# Tuning a minibinder against a flagellar protein

The starting design is a 64-residue minibinder with two helices, and its target is a flagellar protein from Bacillaceae.

Target: MSAESLVVIMNKMLKLHKSLYELTVKKTDIVKKGDTAALDQLLKDEQAHVAAINKLEQERLAVSKDISTDASLQEIAEANPSEKEELLQIKEDLLGVISEIKVRNELNQQLIHQSLQFINFSKSLVMPQEKEFNYGPPAGKKAKPGQSPGMFNSKA

Starting design: QSVFEDAIRAAEKLSEQIIRKLRRARDDDDDDDDEDEFAARLVMADILAYLTSAWTSRAVNINL

In silico complex, binder last:
Amino acid sequence: MSAESLVVIMNKMLKLHKSLYELTVKKTDIVKKGDTAALDQLLKDEQAHVAAINKLEQERLAVSKDISTDASLQEIAEANPSEKEELLQIKEDLLGVISEIKVRNELNQQLIHQSLQFINFSKSLVMPQEKEFNYGPPAGKKAKPGQSPGMFNSKA
Amino acid sequence: QSVFEDAIRAAEKLSEQIIRKLRRARDDDDDDDDEDEFAARLVMADILAYLTSAWTSRAVNINL
């Protein structure tokens, strides 16, 4: 196995993360528009990207282990002068994209929470919260004076 | 990785539970189904945003 194989895998990894970042940008707009079909498709695409990233990570770990049993990417790069600069550049770029994904995901989560609050508020206006537990005494249409406790009450 | 796939599967089940609870809370009128579907997708989107960020950070921090 060679450090060149690791460069290939790391470039694919970077490409997938950049593509995943673009999905997070699209998610912002889709949530603002309320486009359910687009959101559903985007979530499927996001899951597919994560699955592909996981597969590449397994391949990276296998190649890395074949090069050196316990070495980090940094250690492999330093032991392989021909690939060192490229591996470390891809590492730096990948960390940057991951940071951008995190920042965008935080923004998207705030937007999603606001959208959910709005939906819940709208449902409260249209569908009053008369619980099913309240279907009430048999006089259900109106708790007629059946609320009079029949057994009132006089105590002493 | 297997942990991530399990977390995704759990998130899908949670989203389905939320949809079923929303539908039980009222009759089966069609007007609310679109909002319920959007809300379920928003819950899934929220969970995926968290899981994706946590997963990508963990893999990189461990191995880079």

The binder's second helix makes most of the contacts. Its Leu42 nestles among target Val31, Ile112 and Leu116, its Asp46 hydrogen-bonds to target Gln109 and His113, and its Trp55 lies against target Asn54. Every structure and effect on binding here is a computational prediction, not a measurement.

## Trial 1: p.Leu42Phe/p.Tyr50Ile

This pair likely makes the binder much looser than the starting design, and it is dropped. No reliable pose emerges. Phenylalanine may overfill the hydrophobic pocket around binder Leu42, though the loss of Tyr50, which grazes target Gln109, could also matter.

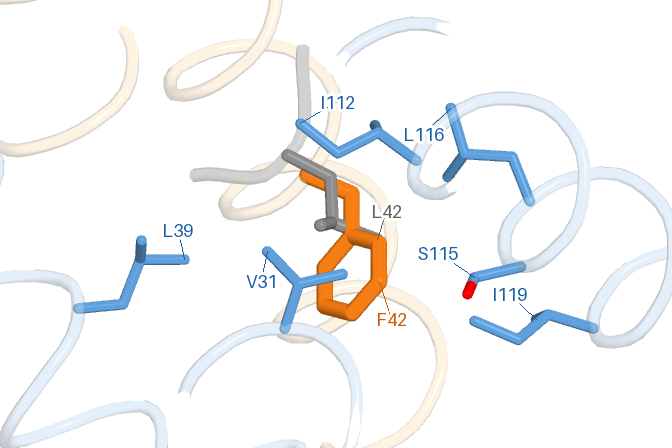
p.Leu42Phe near target Val31, Ile112 and Leu116, with the old side chain gray, the new one orange and target residues blue. Throughout, dashed lines are the polar contacts of just the one model drawn; the description keeps to bonds found in a majority of the models.

## Trial 2: p.Ala25Tyr/p.Arg41Lys

With these mutations, the binder is predicted to grip about the same, so the starting design stays. Binder Tyr25 gains a hydrogen bond to target Glu130. Lys41 keeps arginine's salt bridge to target Asp40, as its positive charge allows, but loses touch with target Leu43.

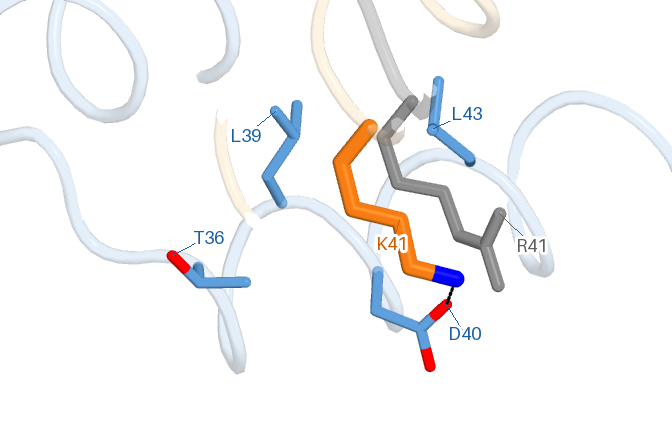
p.Arg41Lys beside target Leu39, Asp40 and Leu43.

## Trial 3: p.Phe4Ile/p.Leu14Tyr

Carrying this pair, the binder is predicted to bind better and becomes the running best. Binder Ile4 meets target Val50 as phenylalanine did, and neither residue at position 14 holds a lasting contact. The gain may be indirect: binder Ile8 now reaches target Val50, and Trp55 reaches target Ile53.

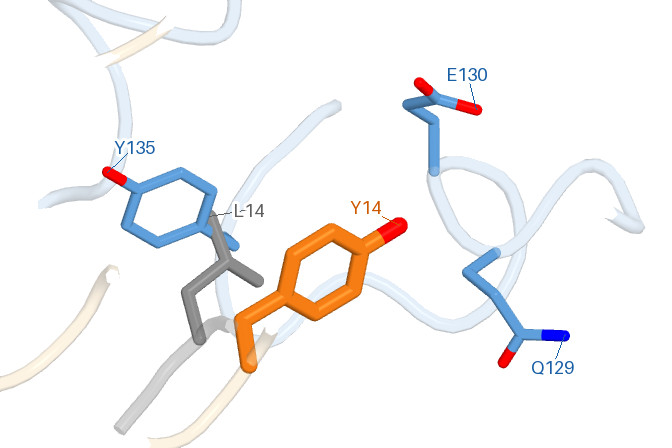
p.Leu14Tyr with target Gln129, Glu130 and Tyr135.

## Trial 4: p.Met44Arg/p.Ile47Leu

With these mutations, the binder is expected to bind far less tightly, and both are discarded. The model cannot place it convincingly. Binder Met44 rests on target Leu43, a greasy surface that plausibly disfavors charged arginine. Ile47 has no persistent target contact, but its replacement may contribute.

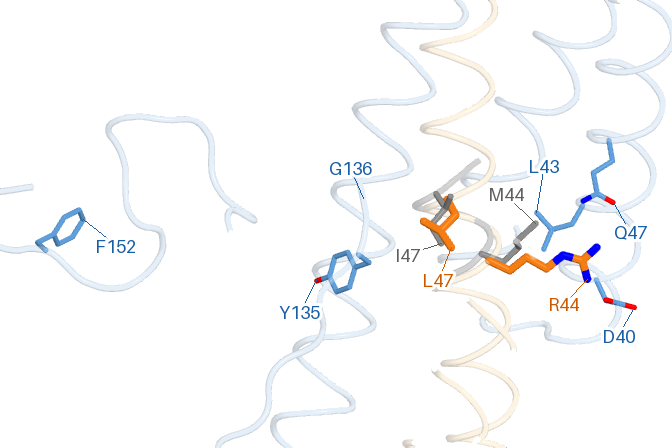
p.Met44Arg/p.Ile47Leu near target Asp40, Leu43 and Gln47.

## Trial 5: p.Trp55Thr/p.Thr56Asn

With this pair applied, predicted binding is sharply reduced, and the running best stands. The pose becomes uncertain. Binder Trp55 covers target Val50, Ile53 and Asn54, while Thr56 touches target Ile98. A small threonine and a more polar asparagine probably leave these surfaces poorly covered.

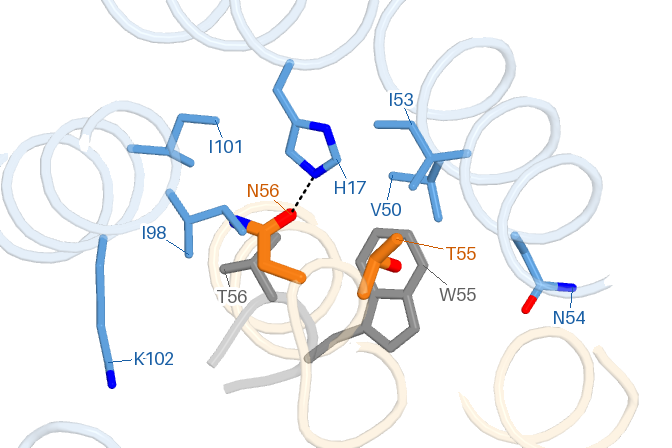
p.Trp55Thr/p.Thr56Asn among target Val50, Ile53, Asn54 and Ile98.

## Trial 6: p.Ala7Asn/p.Asp34Tyr

These mutations likely leave the binder neither tighter nor looser, and they are not kept. Where aspartate only brushed target Thr36, binder Tyr34 hydrogen-bonds to it and to the backbone of target Gly34, and the pose shifts. Position 7 stays out of contact. New bonds at the rim need not bring a net gain.

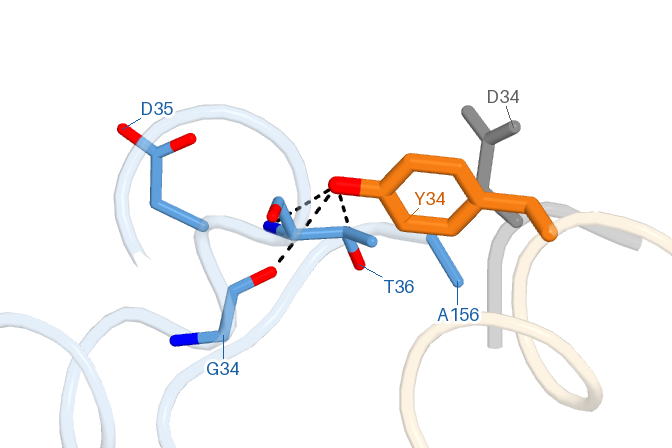
p.Asp34Tyr beside target Gly34 and Thr36.

## Trial 7: p.Met44Phe/p.Ala49Ser

With this pair, the binder is predicted to grip better, making it the running best. Binder Phe44 keeps methionine's contact with target Leu43 and extends to target Gln47. Ser49 retains alanine's contacts with target Asn105 and Gln109, and its hydroxyl adds a hydrogen bond to target Lys27. Either could account for the gain.

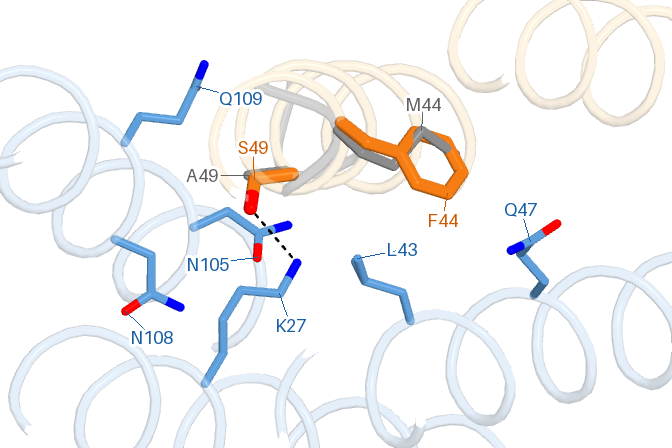
p.Met44Phe/p.Ala49Ser with target Lys27, Leu43, Gln47 and Asn105.

## Trial 8: p.Ile18Val/p.Ser49Asp

Carrying these mutations, the binder is predicted to bind like the running best, which remains. Binder Asp49 turns serine's hydrogen bond with target Lys27 into a salt bridge, but sits near the negative target Glu46. Attraction and repulsion may cancel. Position 18 has no lasting contact either way.

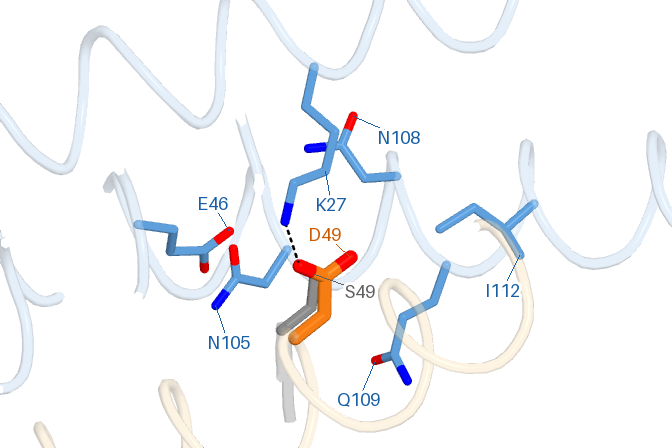
p.Ser49Asp near target Lys27 and Glu46.

## Trial 9: p.Leu48Tyr/p.Ser57Leu

With this pair, the binder is expected to bind much less tightly, and it is set aside. Binder position 48 moves from target Glu46 to Gln47, and Leu57 settles against target Ile98 and Ile101, where serine made only light contact. Binder Asp46 loses a hydrogen bond to target Gln109, so the added bulk may disturb the helix's seating.

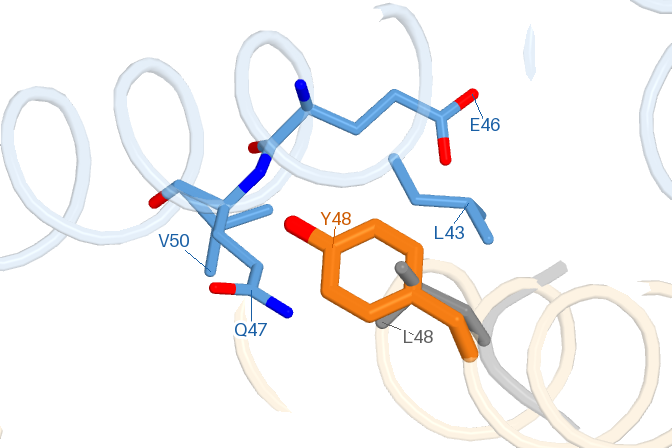
p.Leu48Tyr near target Leu43, Glu46 and Gln47.

## Trial 10: p.Glu35Asp/p.Thr52Gly

With these mutations applied, predicted binding is greatly reduced, and neither is kept. Binder Asp35 still touches target Ile119, but Gly52 loses threonine's hydrogen bonds to target Glu46 and Asn105. Glycine also tends to destabilize helices, making it the likelier cause.

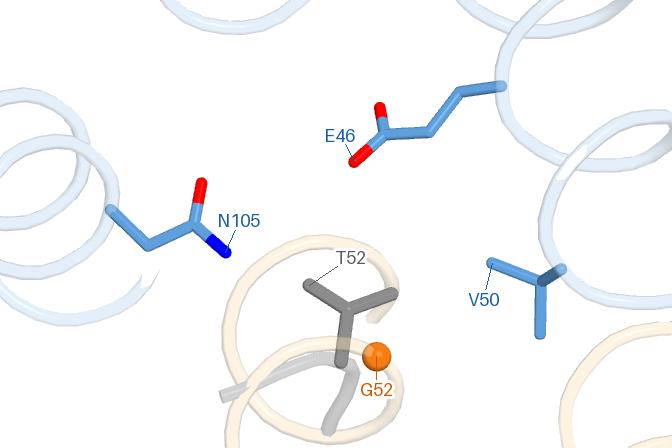
p.Thr52Gly with target Glu46 and Asn105.

## Trial 11: p.Leu22Met/p.Leu48Lys

This pair likely makes the binder far looser than the running best, and it is dropped. No dependable pose remains. Binder Leu22 has no sustained target contact at this stage, while Leu48 leans on target Glu46. Lysine might seem a good match for that acid, but a hydrophobic side chain may matter more here.

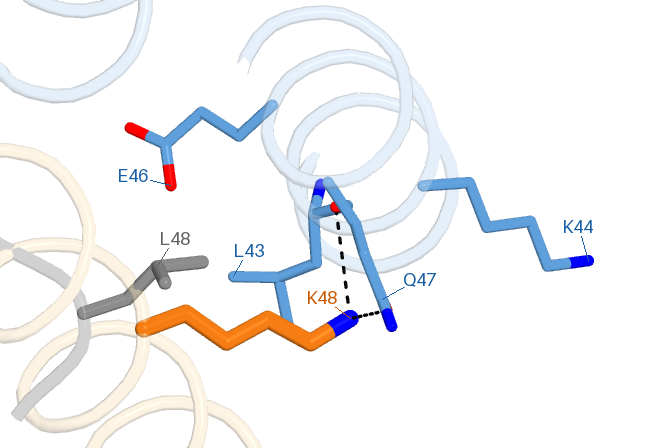
p.Leu48Lys near target Leu43, Lys44 and Glu46.

## Trial 12: p.Asp36Ala/p.Ala39Gly

With these mutations, the binder is predicted to grip about the same, and the running best is unchanged. Binder Ala36 gives up aspartate's salt bridge to target Lys123, and Gly39 only skims target Ile119, which alanine rested on. Both contacts appear dispensable.

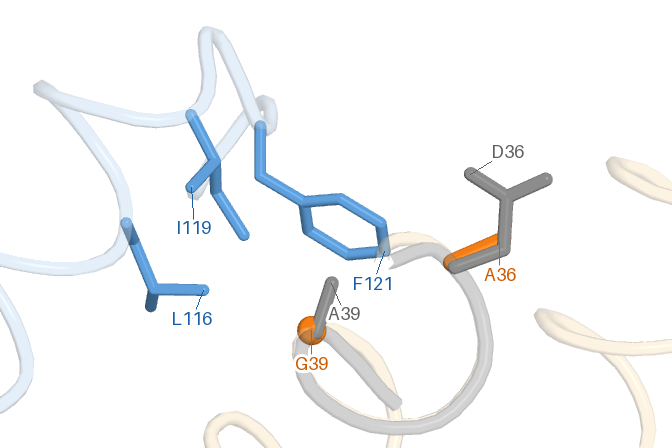
p.Asp36Ala/p.Ala39Gly near target Leu116, Ile119 and Phe121, with the old binder laid onto the new pose.

## Trial 13: p.Trp55Phe/p.Ala59Leu

Carrying this pair, the binder is predicted to bind better and takes over as the running best. Binder Phe55 preserves tryptophan's contacts with target Val50, Ile53 and Asn54 and adds Tyr135. Leu59 lies against target Glu57, which alanine hardly reached. The binder's first helix also meets target Phe133 and Tyr135, suggesting that the pair helps accommodate this aromatic loop.

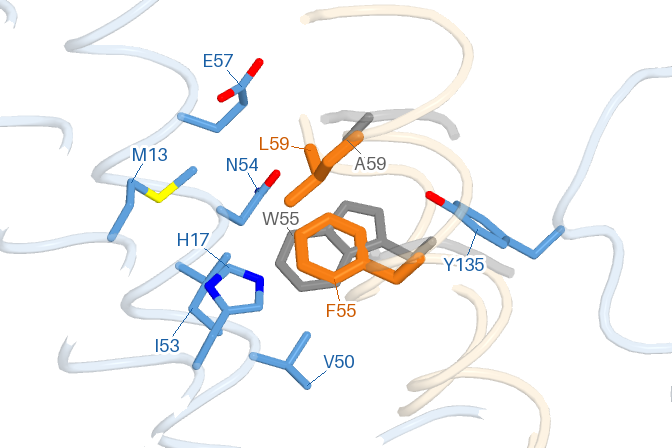
p.Trp55Phe/p.Ala59Leu with target Val50, Ile53, Glu57 and Tyr135.

## Trial 14: p.Ile4Thr/p.Leu51Ile

With these mutations, the binder is expected to bind less tightly, so both are discarded. Binder Thr4, smaller and more polar, loses isoleucine's firm contact with target Val50 and Tyr135. Ile51 loses leucine's faint contact with target Phe133 and Tyr135. Nearby binder residues also release this loop, which may explain the decline.

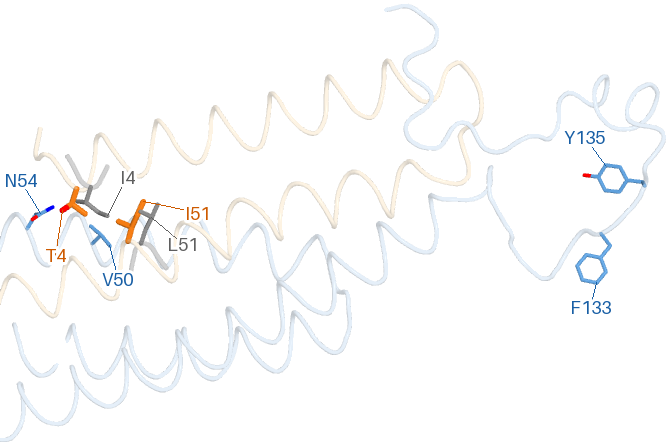
p.Ile4Thr/p.Leu51Ile near target Val50, Phe133 and Tyr135.

## Trial 15: p.Ile47Met/p.Val60Ile

With this pair applied, binding is presumably maintained, and the running best stays. Binder Met47 meets target Pro128 and Phe133, and Ile60 meets target Leu95 and Ile98, just as their predecessors do. Both sites seem to accept a similar hydrophobic residue.

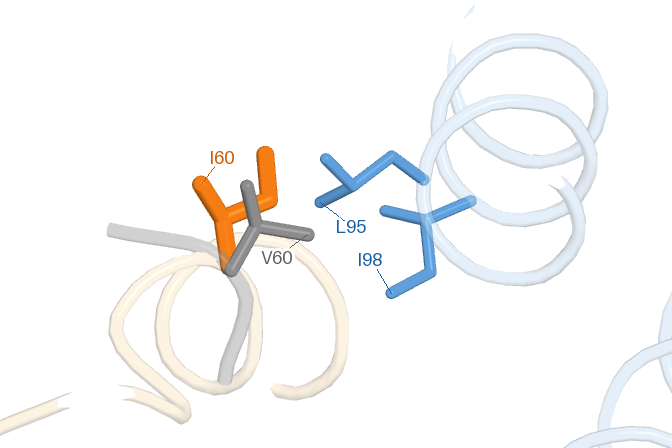
p.Val60Ile against target Leu95 and Ile98.

## Trial 16: p.Ser49Asp/p.Thr56Leu

These mutations likely leave the binder neither tighter nor looser, and they are not carried forward. Binder Asp49 again pairs with target Lys27 while lying close to target Glu46. Leu56 keeps threonine's contact with target Ile98 and exchanges target His17 for Ile101, apparently an even trade.

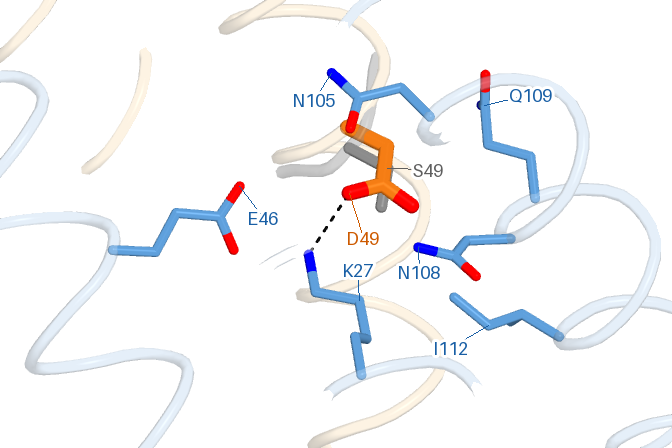
p.Ser49Asp with target Lys27, Glu46 and Asn105.

## Trial 17: p.Glu35Arg/p.Leu48Lys

With this pair, the binder is predicted to grip far worse, and the running best holds. The model finds no trustworthy pose. Binder Glu35 touches target Ile119, and Leu48 touches target Leu43 and Glu46. Every replacement of Leu48 so far accompanies a large predicted loss, which implicates that position without isolating it.

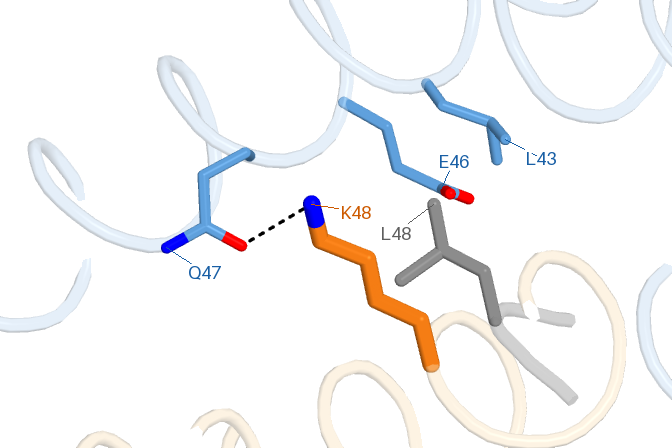
p.Leu48Lys beside target Leu43, Glu46 and Gln47.

## Trial 18: p.Asp46Glu/p.Leu51Phe

Carrying these mutations, the binder is predicted to bind much worse, and they are dropped. Binder Glu46 keeps aspartate's hydrogen bond to target His113 but loses those to target Gln109, perhaps because it is too long. Phe51 grazes target Val50 instead of the aromatic loop, and the binder's first helix loses contacts too.

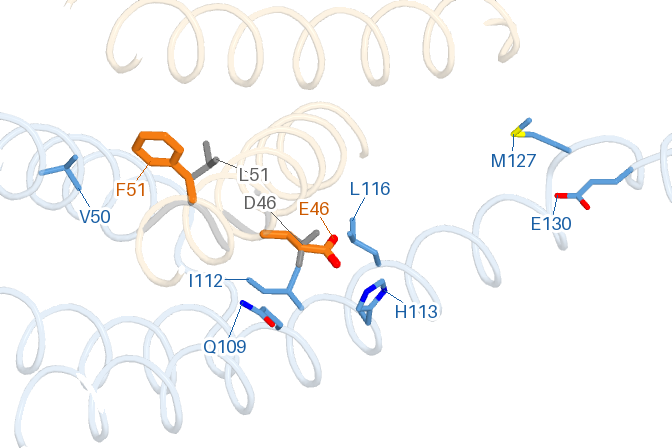
p.Asp46Glu/p.Leu51Phe with target Val50, Gln109 and His113.

## The final design

The overall best comes from trial 13 and carries p.Phe4Ile/p.Leu14Tyr/p.Met44Phe/p.Ala49Ser/p.Trp55Phe/p.Ala59Leu. It is predicted to bind far better than the starting design, with a confidently modelled interface.

Final design: QSVIEDAIRAAEKYSEQIIRKLRRARDDDDDDDDEDEFAARLVFADILSYLTSAFTSRLVNINL

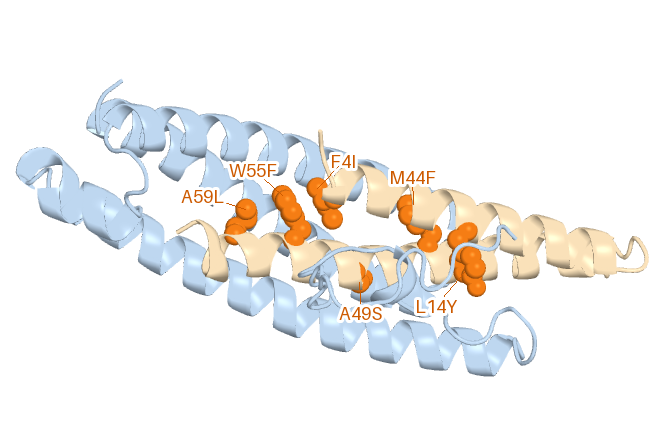
The final complex, with the target pale blue, the binder pale orange and side chains that differ from the start as orange spheres.

## What this target wants

Because mutations come in pairs, preferences at single positions are inferences. The predictions favor hydrophobic anchors along the binder's second helix: Leu42 in the pocket by target Val31 and Leu116, Phe44 and Leu48 over target Leu43, Phe55 on target Val50 and Ile53, and valine or isoleucine at 60 against target Leu95 and Ile98. Binder Ile4, Tyr14, Ile47 and Phe55 provide nonpolar surface for the target loop from Pro128 to Tyr135.

Between the anchors, the predictions favor short polar binder residues: Asp46 for target Gln109 and His113, serine or aspartate at 49 for target Lys27, and Thr52 for target Glu46.

They disfavor positive charge at binder positions 44 and 48, aromatic bulk at 42 and 48, threonine at 4 or 55, glutamate at 46 and glycine at 52. Extra hydrogen bonds at the rim bring no clear predicted benefit.